# Nanobody mutations at the interface with a DUF3718 protein

The target is a DUF3718 domain-containing protein from Alteromonadaceae: MLKIVKTSLVIATATLAFTGTAHANVEEALANICNIVTADDKGELRKKIRSVESDYRLKLHDYYSGISCNGQSLIRTAIENNAVEVGTLLVKKMPSKELQAPEKDGKTLQAWISENGHQSHAIASVLEGRL

The starting binder is a 122-residue nanobody (VHH): EVQLQASGGGFVQPGGSLRLSCAASGANNLVYSSGWFRQAPGKEREFVSAIIDYYGTTHYYADSVKGRFTISRDNSKNTVYLQMNSLRAEDTATYYCAWFLLLGGRIYREYWGQGTQVTVSS

In silico complex, binder last:
Amino acid sequence: MLKIVKTSLVIATATLAFTGTAHANVEEALANICNIVTADDKGELRKKIRSVESDYRLKLHDYYSGISCNGQSLIRTAIENNAVEVGTLLVKKMPSKELQAPEKDGKTLQAWISENGHQSHAIASVLEGRL
Amino acid sequence: EVQLQASGGGFVQPGGSLRLSCAASGANNLVYSSGWFRQAPGKEREFVSAIIDYYGTTHYYADSVKGRFTISRDNSKNTVYLQMNSLRAEDTATYYCAWFLLLGGRIYREYWGQGTQVTVSS
């Protein structure tokens, strides 16, 4: 823990991107992912996942839990917005172990689906096939 | 851009308690880890405590504060707290809160508050 913080402090003070245009950082790269999911834009989501992996060496499961769209995970956001294409992509790209893990509120995706009446949702069916 | 405001410092006698607060503004849709650090005059900044996940289930404490300090977080207020009990003179320092973007085991961004002074003296 202590060494991680010291290393990041040094990195934050020493790292400069070329020129005064500061736009290629991971915060900026992930800033619009909630909008992409809400819009059910499968092509843009695929492009985002690839560019984040290429630029930052981060796979979807490395940042999935690091995103909260109005308090919801990406897959819950897809279900709430009936974003079937991106929701299907997310469920298929996440490791099965992570899909079974408790999410932010201590509930698994399956428990949350049942409690919120989403059992008949297309994304819920895809999830069942991954469990 | 995230901006952090730390507060709750003050003067307290040994054995006393204080509760520090760190409120964030300008937060986005990313989940940050949060932590407390302290620095006494002439010394290096040292780790005190951290919450690594959004819901506060993974806590870390420096050995010197375990059992006396408790970190917690209220996500509805974007605020992290440090409850400090059984305070000792050696806890005297400026306390800084920090928020980190921790993804895949690496820190990609960090934000720091300006600090709040804690003085433990009879």

The site is mostly helical. It takes in the target's largely hydrophobic N-terminal stretch, a segment from Val26 to Cys34, the helix and loop residues from Tyr56 to Ser68, and the charged residues Glu98 and Lys104. Numbering runs sequentially along each chain and follows no antibody scheme.

All structures and binding effects described here are predictions, not measurements. Each mutant is made from the running best, initially the starting binder, and compared with it.

## The CDR loops around target Glu27, Glu98 and Lys104

Owing to Y32K/I107M, the complex is predicted to weaken sharply, and the starting binder stays in place. In that design, Tyr32 of CDR1 hydrogen-bonds to target Glu27, and Ile107 of CDR3 rests against target Ser8. Lysine might seem a good partner for a glutamate, but the mutant cannot be placed reliably on the target, so its contacts are unknown and neither mutation can be singled out.

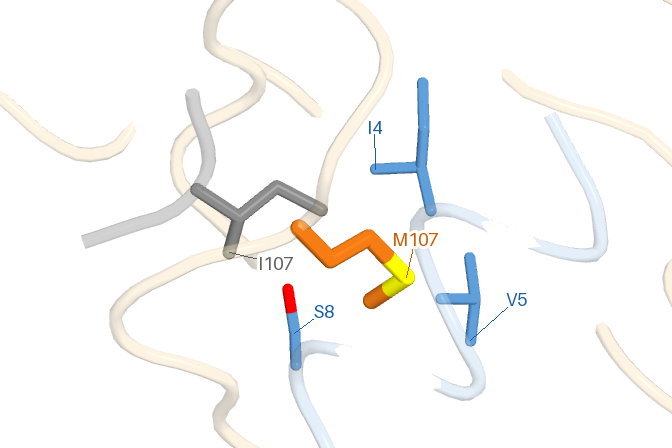
I107M overlaid on the earlier design's pose, with the old side chain in gray, the new one in orange, and target Ile4, Val5 and Ser8 in blue. The close-ups each come from a single predicted structure, whose polar contacts are dashed; the text follows the consensus of the predictions, so the two can differ.

The Y55K/R109S mutant is a stronger predicted binder than the running best and replaces it. Binder position 55 trades tyrosine packing against target Lys104 for a salt bridge with target Glu98. Binder Ser109 gives up arginine's salt bridge with target Glu27 but still touches it and forms a hydrogen bond. Binder Asp53 also gains a salt bridge with target Lys104. Better charge pairing around CDR2 is a plausible cause, although the two mutations are not tested separately.

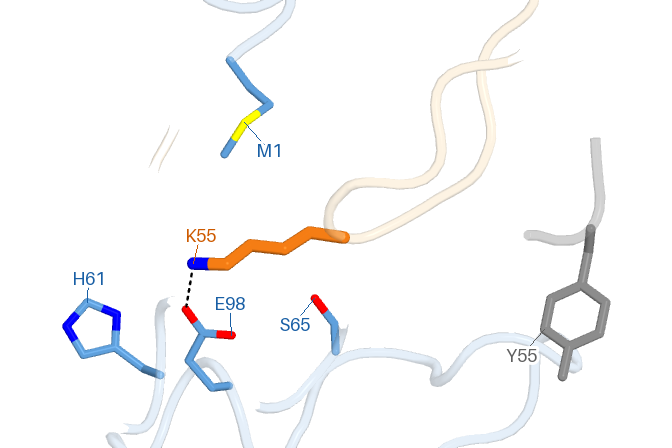
Y55K near target His61, Ser65 and Glu98, with the old binder overlaid on the new pose.

If N28G is tested, it is expected to come out ahead of the running best, so it is carried forward too. Asn28 in CDR1 only grazes target Ala31, and glycine makes no lasting contact. The contacts do not explain the gain; glycine may let the loop adopt a more comfortable backbone shape.

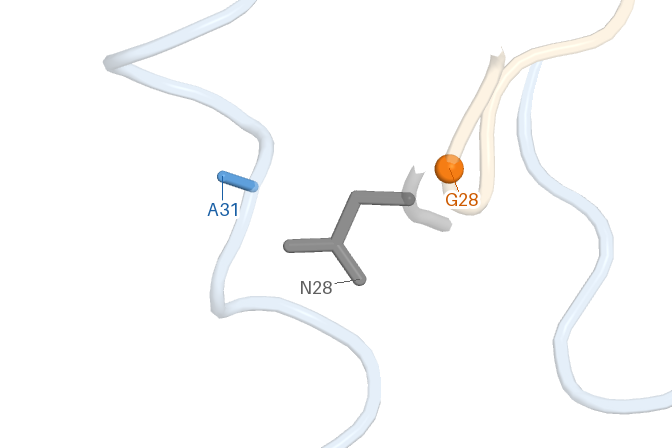
N28G beside target Ala31.

Y108E/Y111L vs. the running best: predicted to be much weaker, and not kept. Binder Tyr108 lies against target Val26, Tyr56 and Leu58 and hydrogen-bonds to the Tyr56 backbone, whereas glutamate retains only the Val26 contact. Binder Leu111 loses tyrosine's hydrogen bond and packing with target Glu27, and the nanobody shifts. A charge on a hydrophobic patch and the loss of a partner for Glu27 could each be costly.

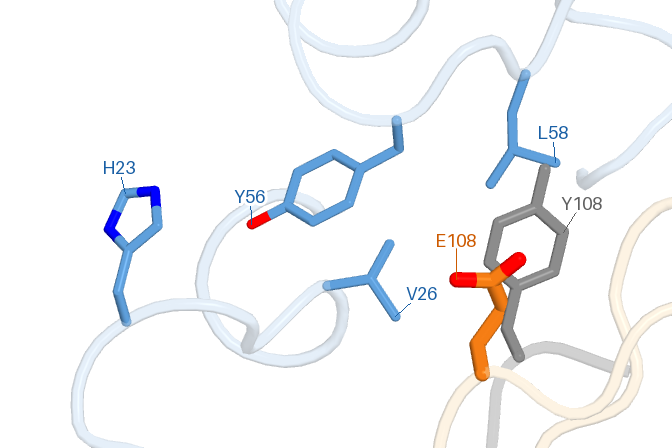
Y108E with target His23, Val26, Tyr56 and Leu58.

Note on D53N/Y54L: predicted binding stays about the same, and the running best is unchanged. Binder Asn53 loses the salt bridge with target Lys104. Binder Leu54 keeps the contact with target Met1 and adds a backbone hydrogen bond to target Ser65. Either the changes offset each other or that salt bridge contributes little.

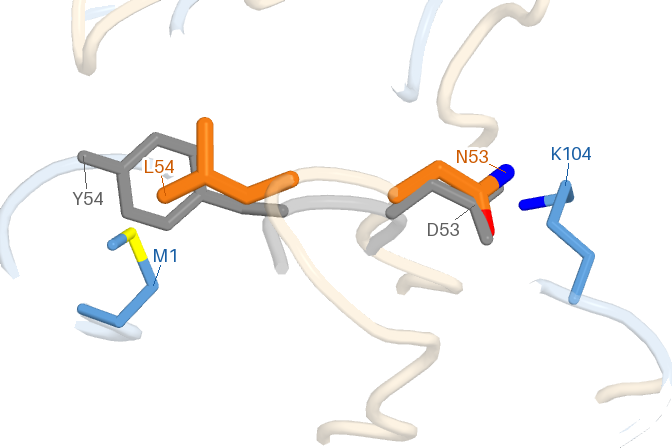
D53N/Y54L with target Met1 and Lys104.

## CDR3, the target's N-terminal helix and its Leu58 patch

Introducing R106L/I107N into the binder greatly decreases its predicted affinity, and the pair is dropped. Binder Arg106 has no stable target contact at this stage, while Ile107 sits against target Leu9. Putting polar asparagine beside that leucine may be the problem, but the mutant yields no dependable bound structure in which to check.

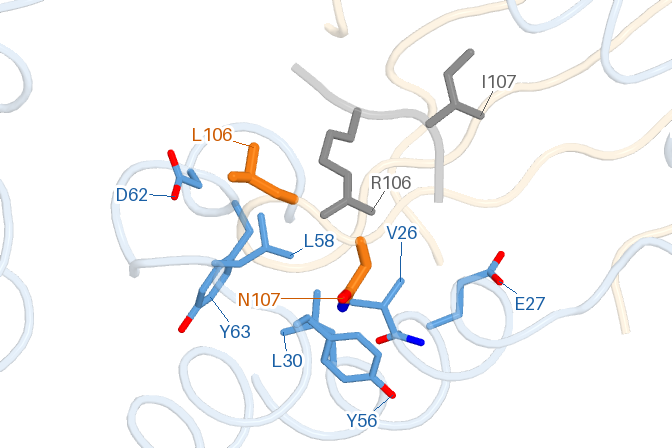
R106L/I107N overlaid on the earlier design's pose, with target residues including Val26, Tyr56, Leu58 and Asp62.

With N29L/E110Y, the modelled complex weakens severely, so neither mutation is kept. Binder Asn29 touches target Cys34 and shares a backbone hydrogen bond with target Ser68, and binder Glu110 leans on target Leu9. The mutant's placement is uncertain. A disturbed CDR1 backbone and a bulky ring crowding the target helix are both possible explanations.

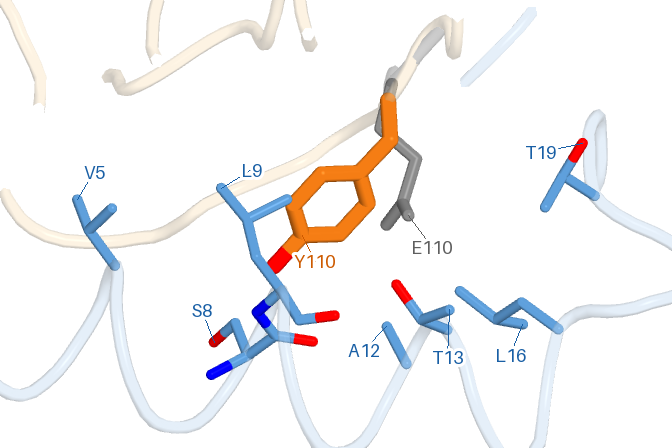
E110Y overlaid on the earlier design's pose, with target residues including Ser8, Leu9, Ala12 and Thr13.

The F100W mutant is little different from the running best in computed binding and is not adopted. Binder Phe100 contacts target Val5 and Leu9, whereas the larger tryptophan finds no steady partner. The nanobody shifts, and its framework residues lose contacts as well: Phe37 with target Leu9, and Phe47 with target Leu2 and Lys6. The contacts do not account for the level result, which suggests that these particular ones are not essential.

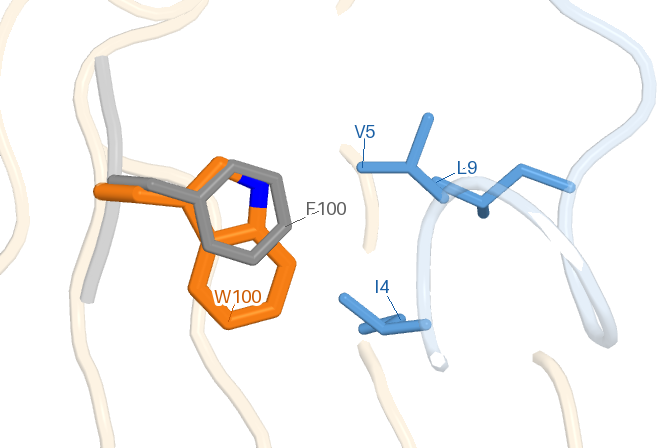
F100W with target Ile4, Val5 and Leu9.

If T57D/L103Q is tested, it is predicted to fall far behind the running best, which stands. Binder Thr57 only brushes target Lys104, and aspartate makes no stable contact. Binder Leu103 sits among target Val26, Leu58 and Tyr63; glutamine keeps the last two but loses Val26, and the binding position moves. A polar amide in this hydrophobic cluster seems the likelier cause, though T57D may contribute.

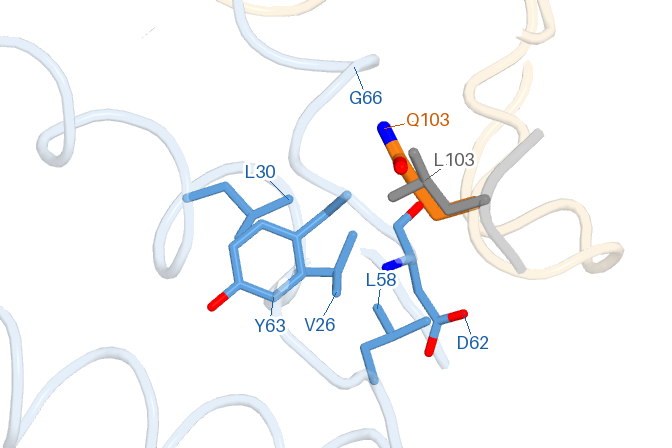
L103Q with target residues including Val26, Leu30, Leu58 and Tyr63.

Y108V vs. the running best: roughly equivalent in predicted binding, and not carried forward. Valine still reaches target Val26 but gives up the packing with target Tyr56 and Leu58 and the hydrogen bond to the Tyr56 backbone. The aromatic ring and its hydroxyl therefore look dispensable. Glutamate keeps the same contact in Y108E/Y111L, so that earlier loss more likely reflects its charge, the change at binder position 111, or both.

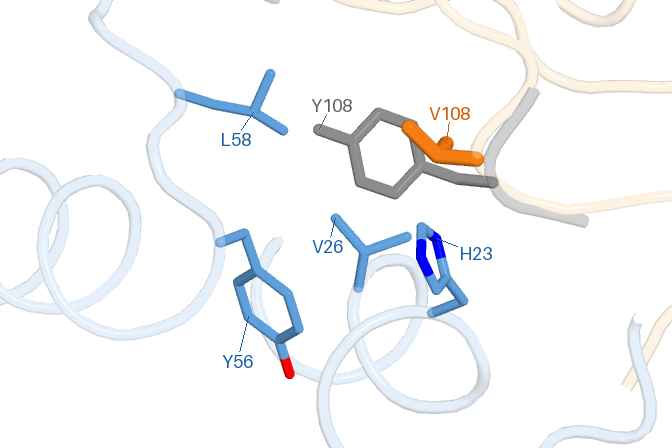
Y108V with target His23, Val26, Tyr56 and Leu58.

Note on G104L: predicted binding goes down, and glycine stays. Binder Gly104 lightly touches target Leu58 and Asp62, and leucine packs against both. Elsewhere, however, binder Ile52 loses target Leu2 and Val5, and binder Tyr108 loses its hydrogen bond. A side chain here may strain or displace the loop by more than the added packing repays.

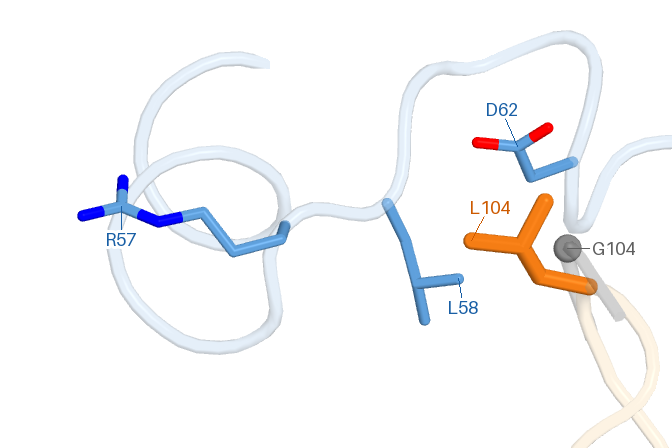
G104L with target Arg57, Leu58 and Asp62.

Introducing G105F leaves the binder's predicted affinity essentially unchanged, and the running best holds. Binder Gly105 makes only glancing contact with target Met1 and Ile4, while phenylalanine settles against Met1. Binder Lys55 gains a hydrogen bond to target His61, and binder Ile52 loses target Leu2. This position seems to have more room than its neighbour, but filling it brings no clear benefit.

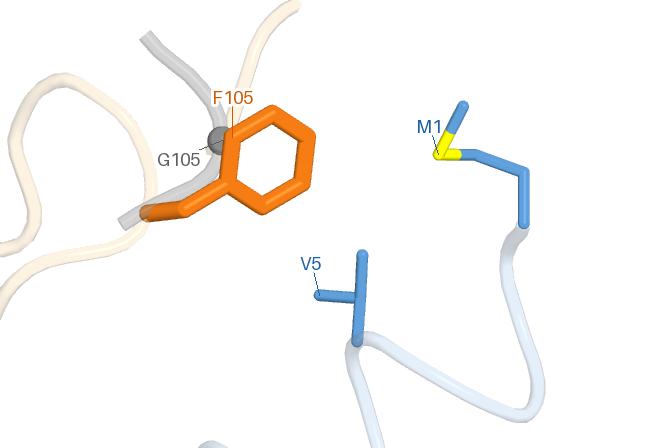
G105F with target Met1 and Val5.

## CDR1 between target Glu27 and Gly66

Owing to L30K, the complex is expected to become far weaker, so leucine is retained. Binder Leu30 packs against target Glu27 and the target's own Leu30, and with lysine no reliable bound arrangement emerges. Because this mutation comes alone, the loss belongs to this position. It appears to need hydrophobic packing, and a nearby acid is not enough to make a positive charge welcome.

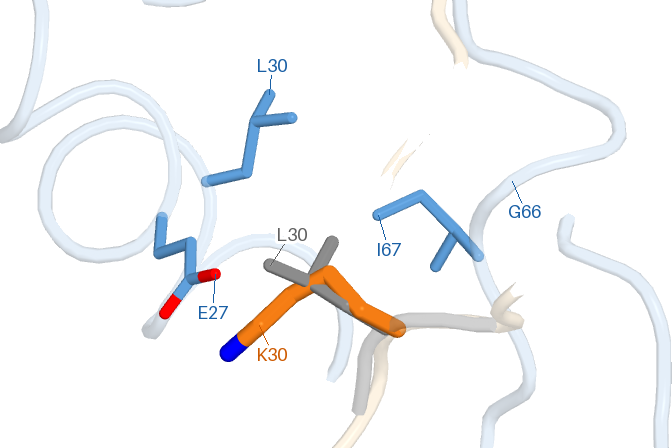
L30K with target Glu27, Leu30, Gly66 and Ile67.

The V31P/Y32L mutant is predicted to bind much more weakly than the running best and is discarded. Binder Val31 lies against target Gly66, their backbones joined by a hydrogen bond, while binder Tyr32 touches and hydrogen-bonds to target Glu27. Proline restricts the backbone and lacks an amide hydrogen, and leucine has no hydroxyl. Either could undo these interactions, but the mutant's structure is too uncertain to say.

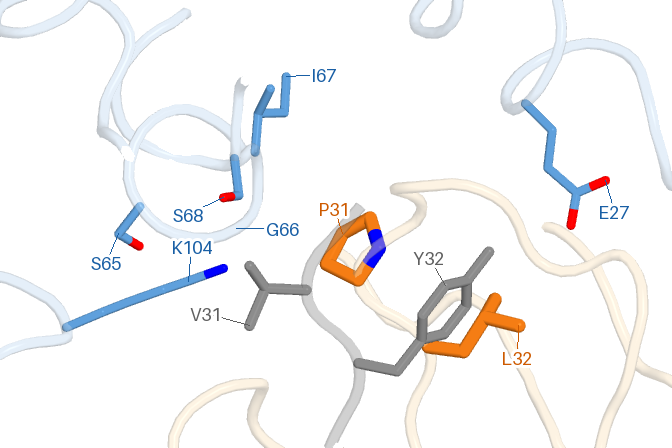
V31P/Y32L with target residues including Glu27, Gly66 and Ser68.

## Side chains facing target Leu9 and Val26

If F100M/Y108L is tested, its predicted binding should come out about level with the running best, so the pair is not adopted. Binder Met100 preserves phenylalanine's contacts with target Val5 and Leu9. Binder Leu108 keeps target Val26 and Leu58 but loses Tyr56. Nonaromatic hydrophobic side chains seem adequate at both positions.

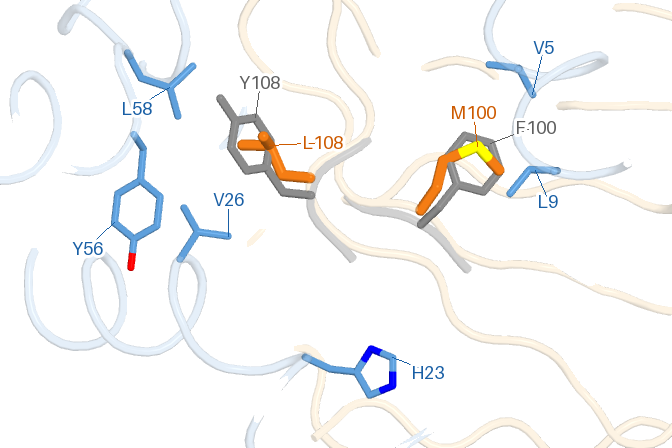
F100M/Y108L with target residues including Val5, Leu9, Val26 and Leu58.

L30G/Y108Q vs. the running best: far weaker by prediction, and set aside. Glycine removes the binder side chain that meets target Glu27 and Leu30, and glutamine puts an amide where tyrosine meets target Val26, Tyr56 and Leu58. No trustworthy placement is found. The result fits the sensitivity seen with L30K, although Y108Q may share the blame.

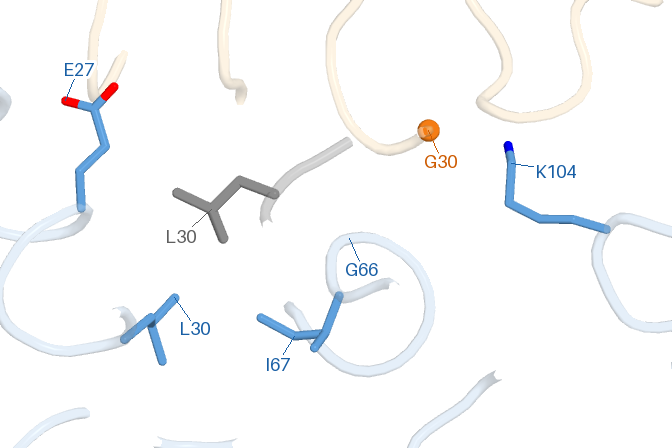
L30G overlaid on the earlier design's pose, with target residues including Glu27, Leu30 and Ile67.

Note on L101I/I107P: computed binding drops steeply, and the running best stays. Binder position 101 touches target Glu27 with either side chain, but binder Pro107 loses isoleucine's contact with target Leu9. Binder Phe37, Ile52 and Leu102 also lose contacts along the target's N-terminal stretch. Proline may reshape CDR3, though the pair does not isolate its effect.

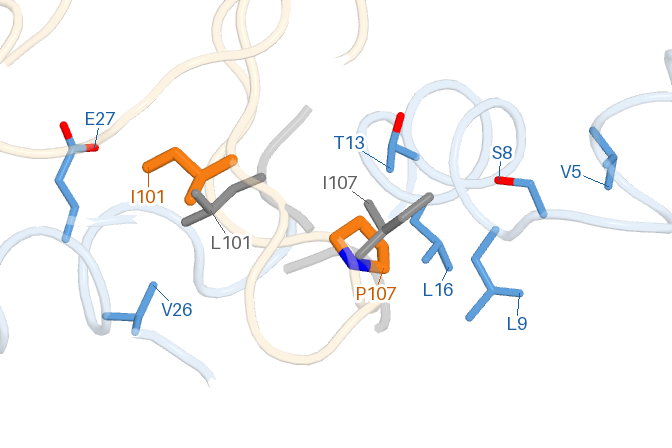
L101I/I107P with target residues including Ser8, Leu9, Val26 and Glu27.

Introducing T57I/Y108M increases the binder's predicted affinity, and this mutant becomes the running best. Binder Met108 keeps tyrosine's packing with target Val26, Tyr56 and Leu58, without the hydrogen bond. Binder Ile57 has no steady contact where threonine grazes target Lys104, but nearby binder Lys55 gains a hydrogen bond to the backbone of target His61. Flexible methionine may fit the hydrophobic patch better, or isoleucine may help position CDR2; the credit belongs to the pair.

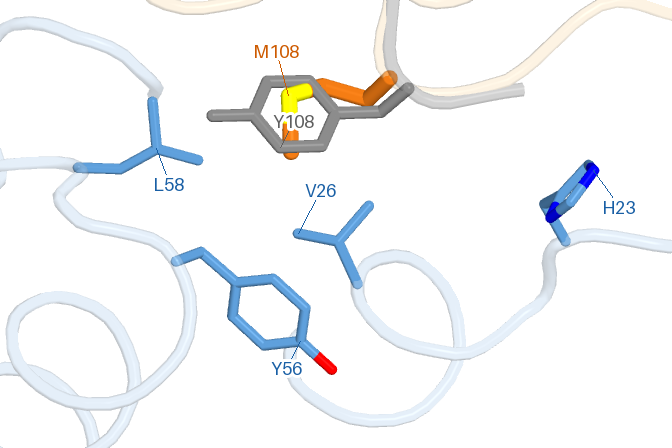
Y108M with target His23, Val26, Tyr56 and Leu58.

## The whole interface

The best design overall carries N28G/Y55K/T57I/Y108M/R109S. It is predicted to bind far better than the starting binder, and its interface is modelled with confidence.

Its sequence is: EVQLQASGGGFVQPGGSLRLSCAASGAGNLVYSSGWFRQAPGKEREFVSAIIDYKGITHYYADSVKGRFTISRDNSKNTVYLQMNSLRAEDTATYYCAWFLLLGGRIMSEYWGQGTQVTVSS

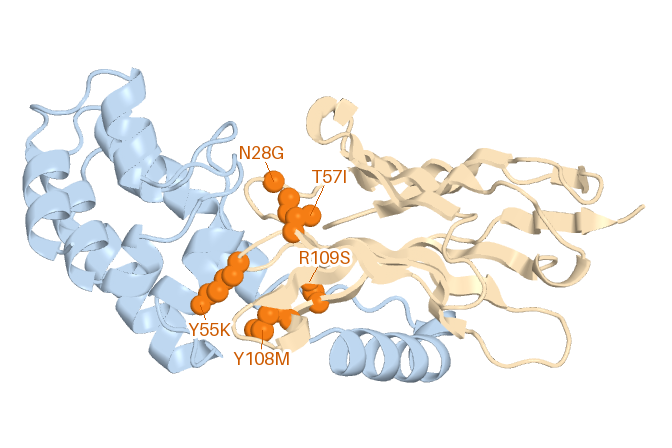
The whole final complex, with the target in pale blue, the binder in pale orange, and side chains that differ from the start as orange spheres.

The predictions favor a binder that covers the target's hydrophobic surfaces with nonpolar side chains. The clearest case is binder Leu30, against target Glu27 and Leu30. Binder Leu103 and Met108 cover the patch around target Leu58, while binder Ile107 and Phe100 meet the N-terminal helix at target Leu9. Binder positions 100 and 108 accept several hydrophobic residues. Every mutant that replaces Ile107 fares much worse, although each also carries a second mutation.

Around this packing, the favored design supplies specific polar partners. Binder Tyr32, Ser109 and Tyr111 hydrogen-bond to target Glu27, which does not appear to need a salt bridge. The backbones of binder Asn29 and Val31 pair with those of target Ser68 and Gly66. Binder Lys55 reaches target Glu98 and His61, while the bridge from binder Asp53 to target Lys104 looks replaceable. Glycine is preferred to asparagine at binder position 28 and to leucine at 104.

The predictions argue most directly against lysine at binder position 30 and bulk at 104. With less certainty, since the evidence comes from paired mutations, they also disfavor polar or charged side chains at binder positions 103, 107 and 108, proline at 31 or 107, and removal of the tyrosines that hold target Glu27.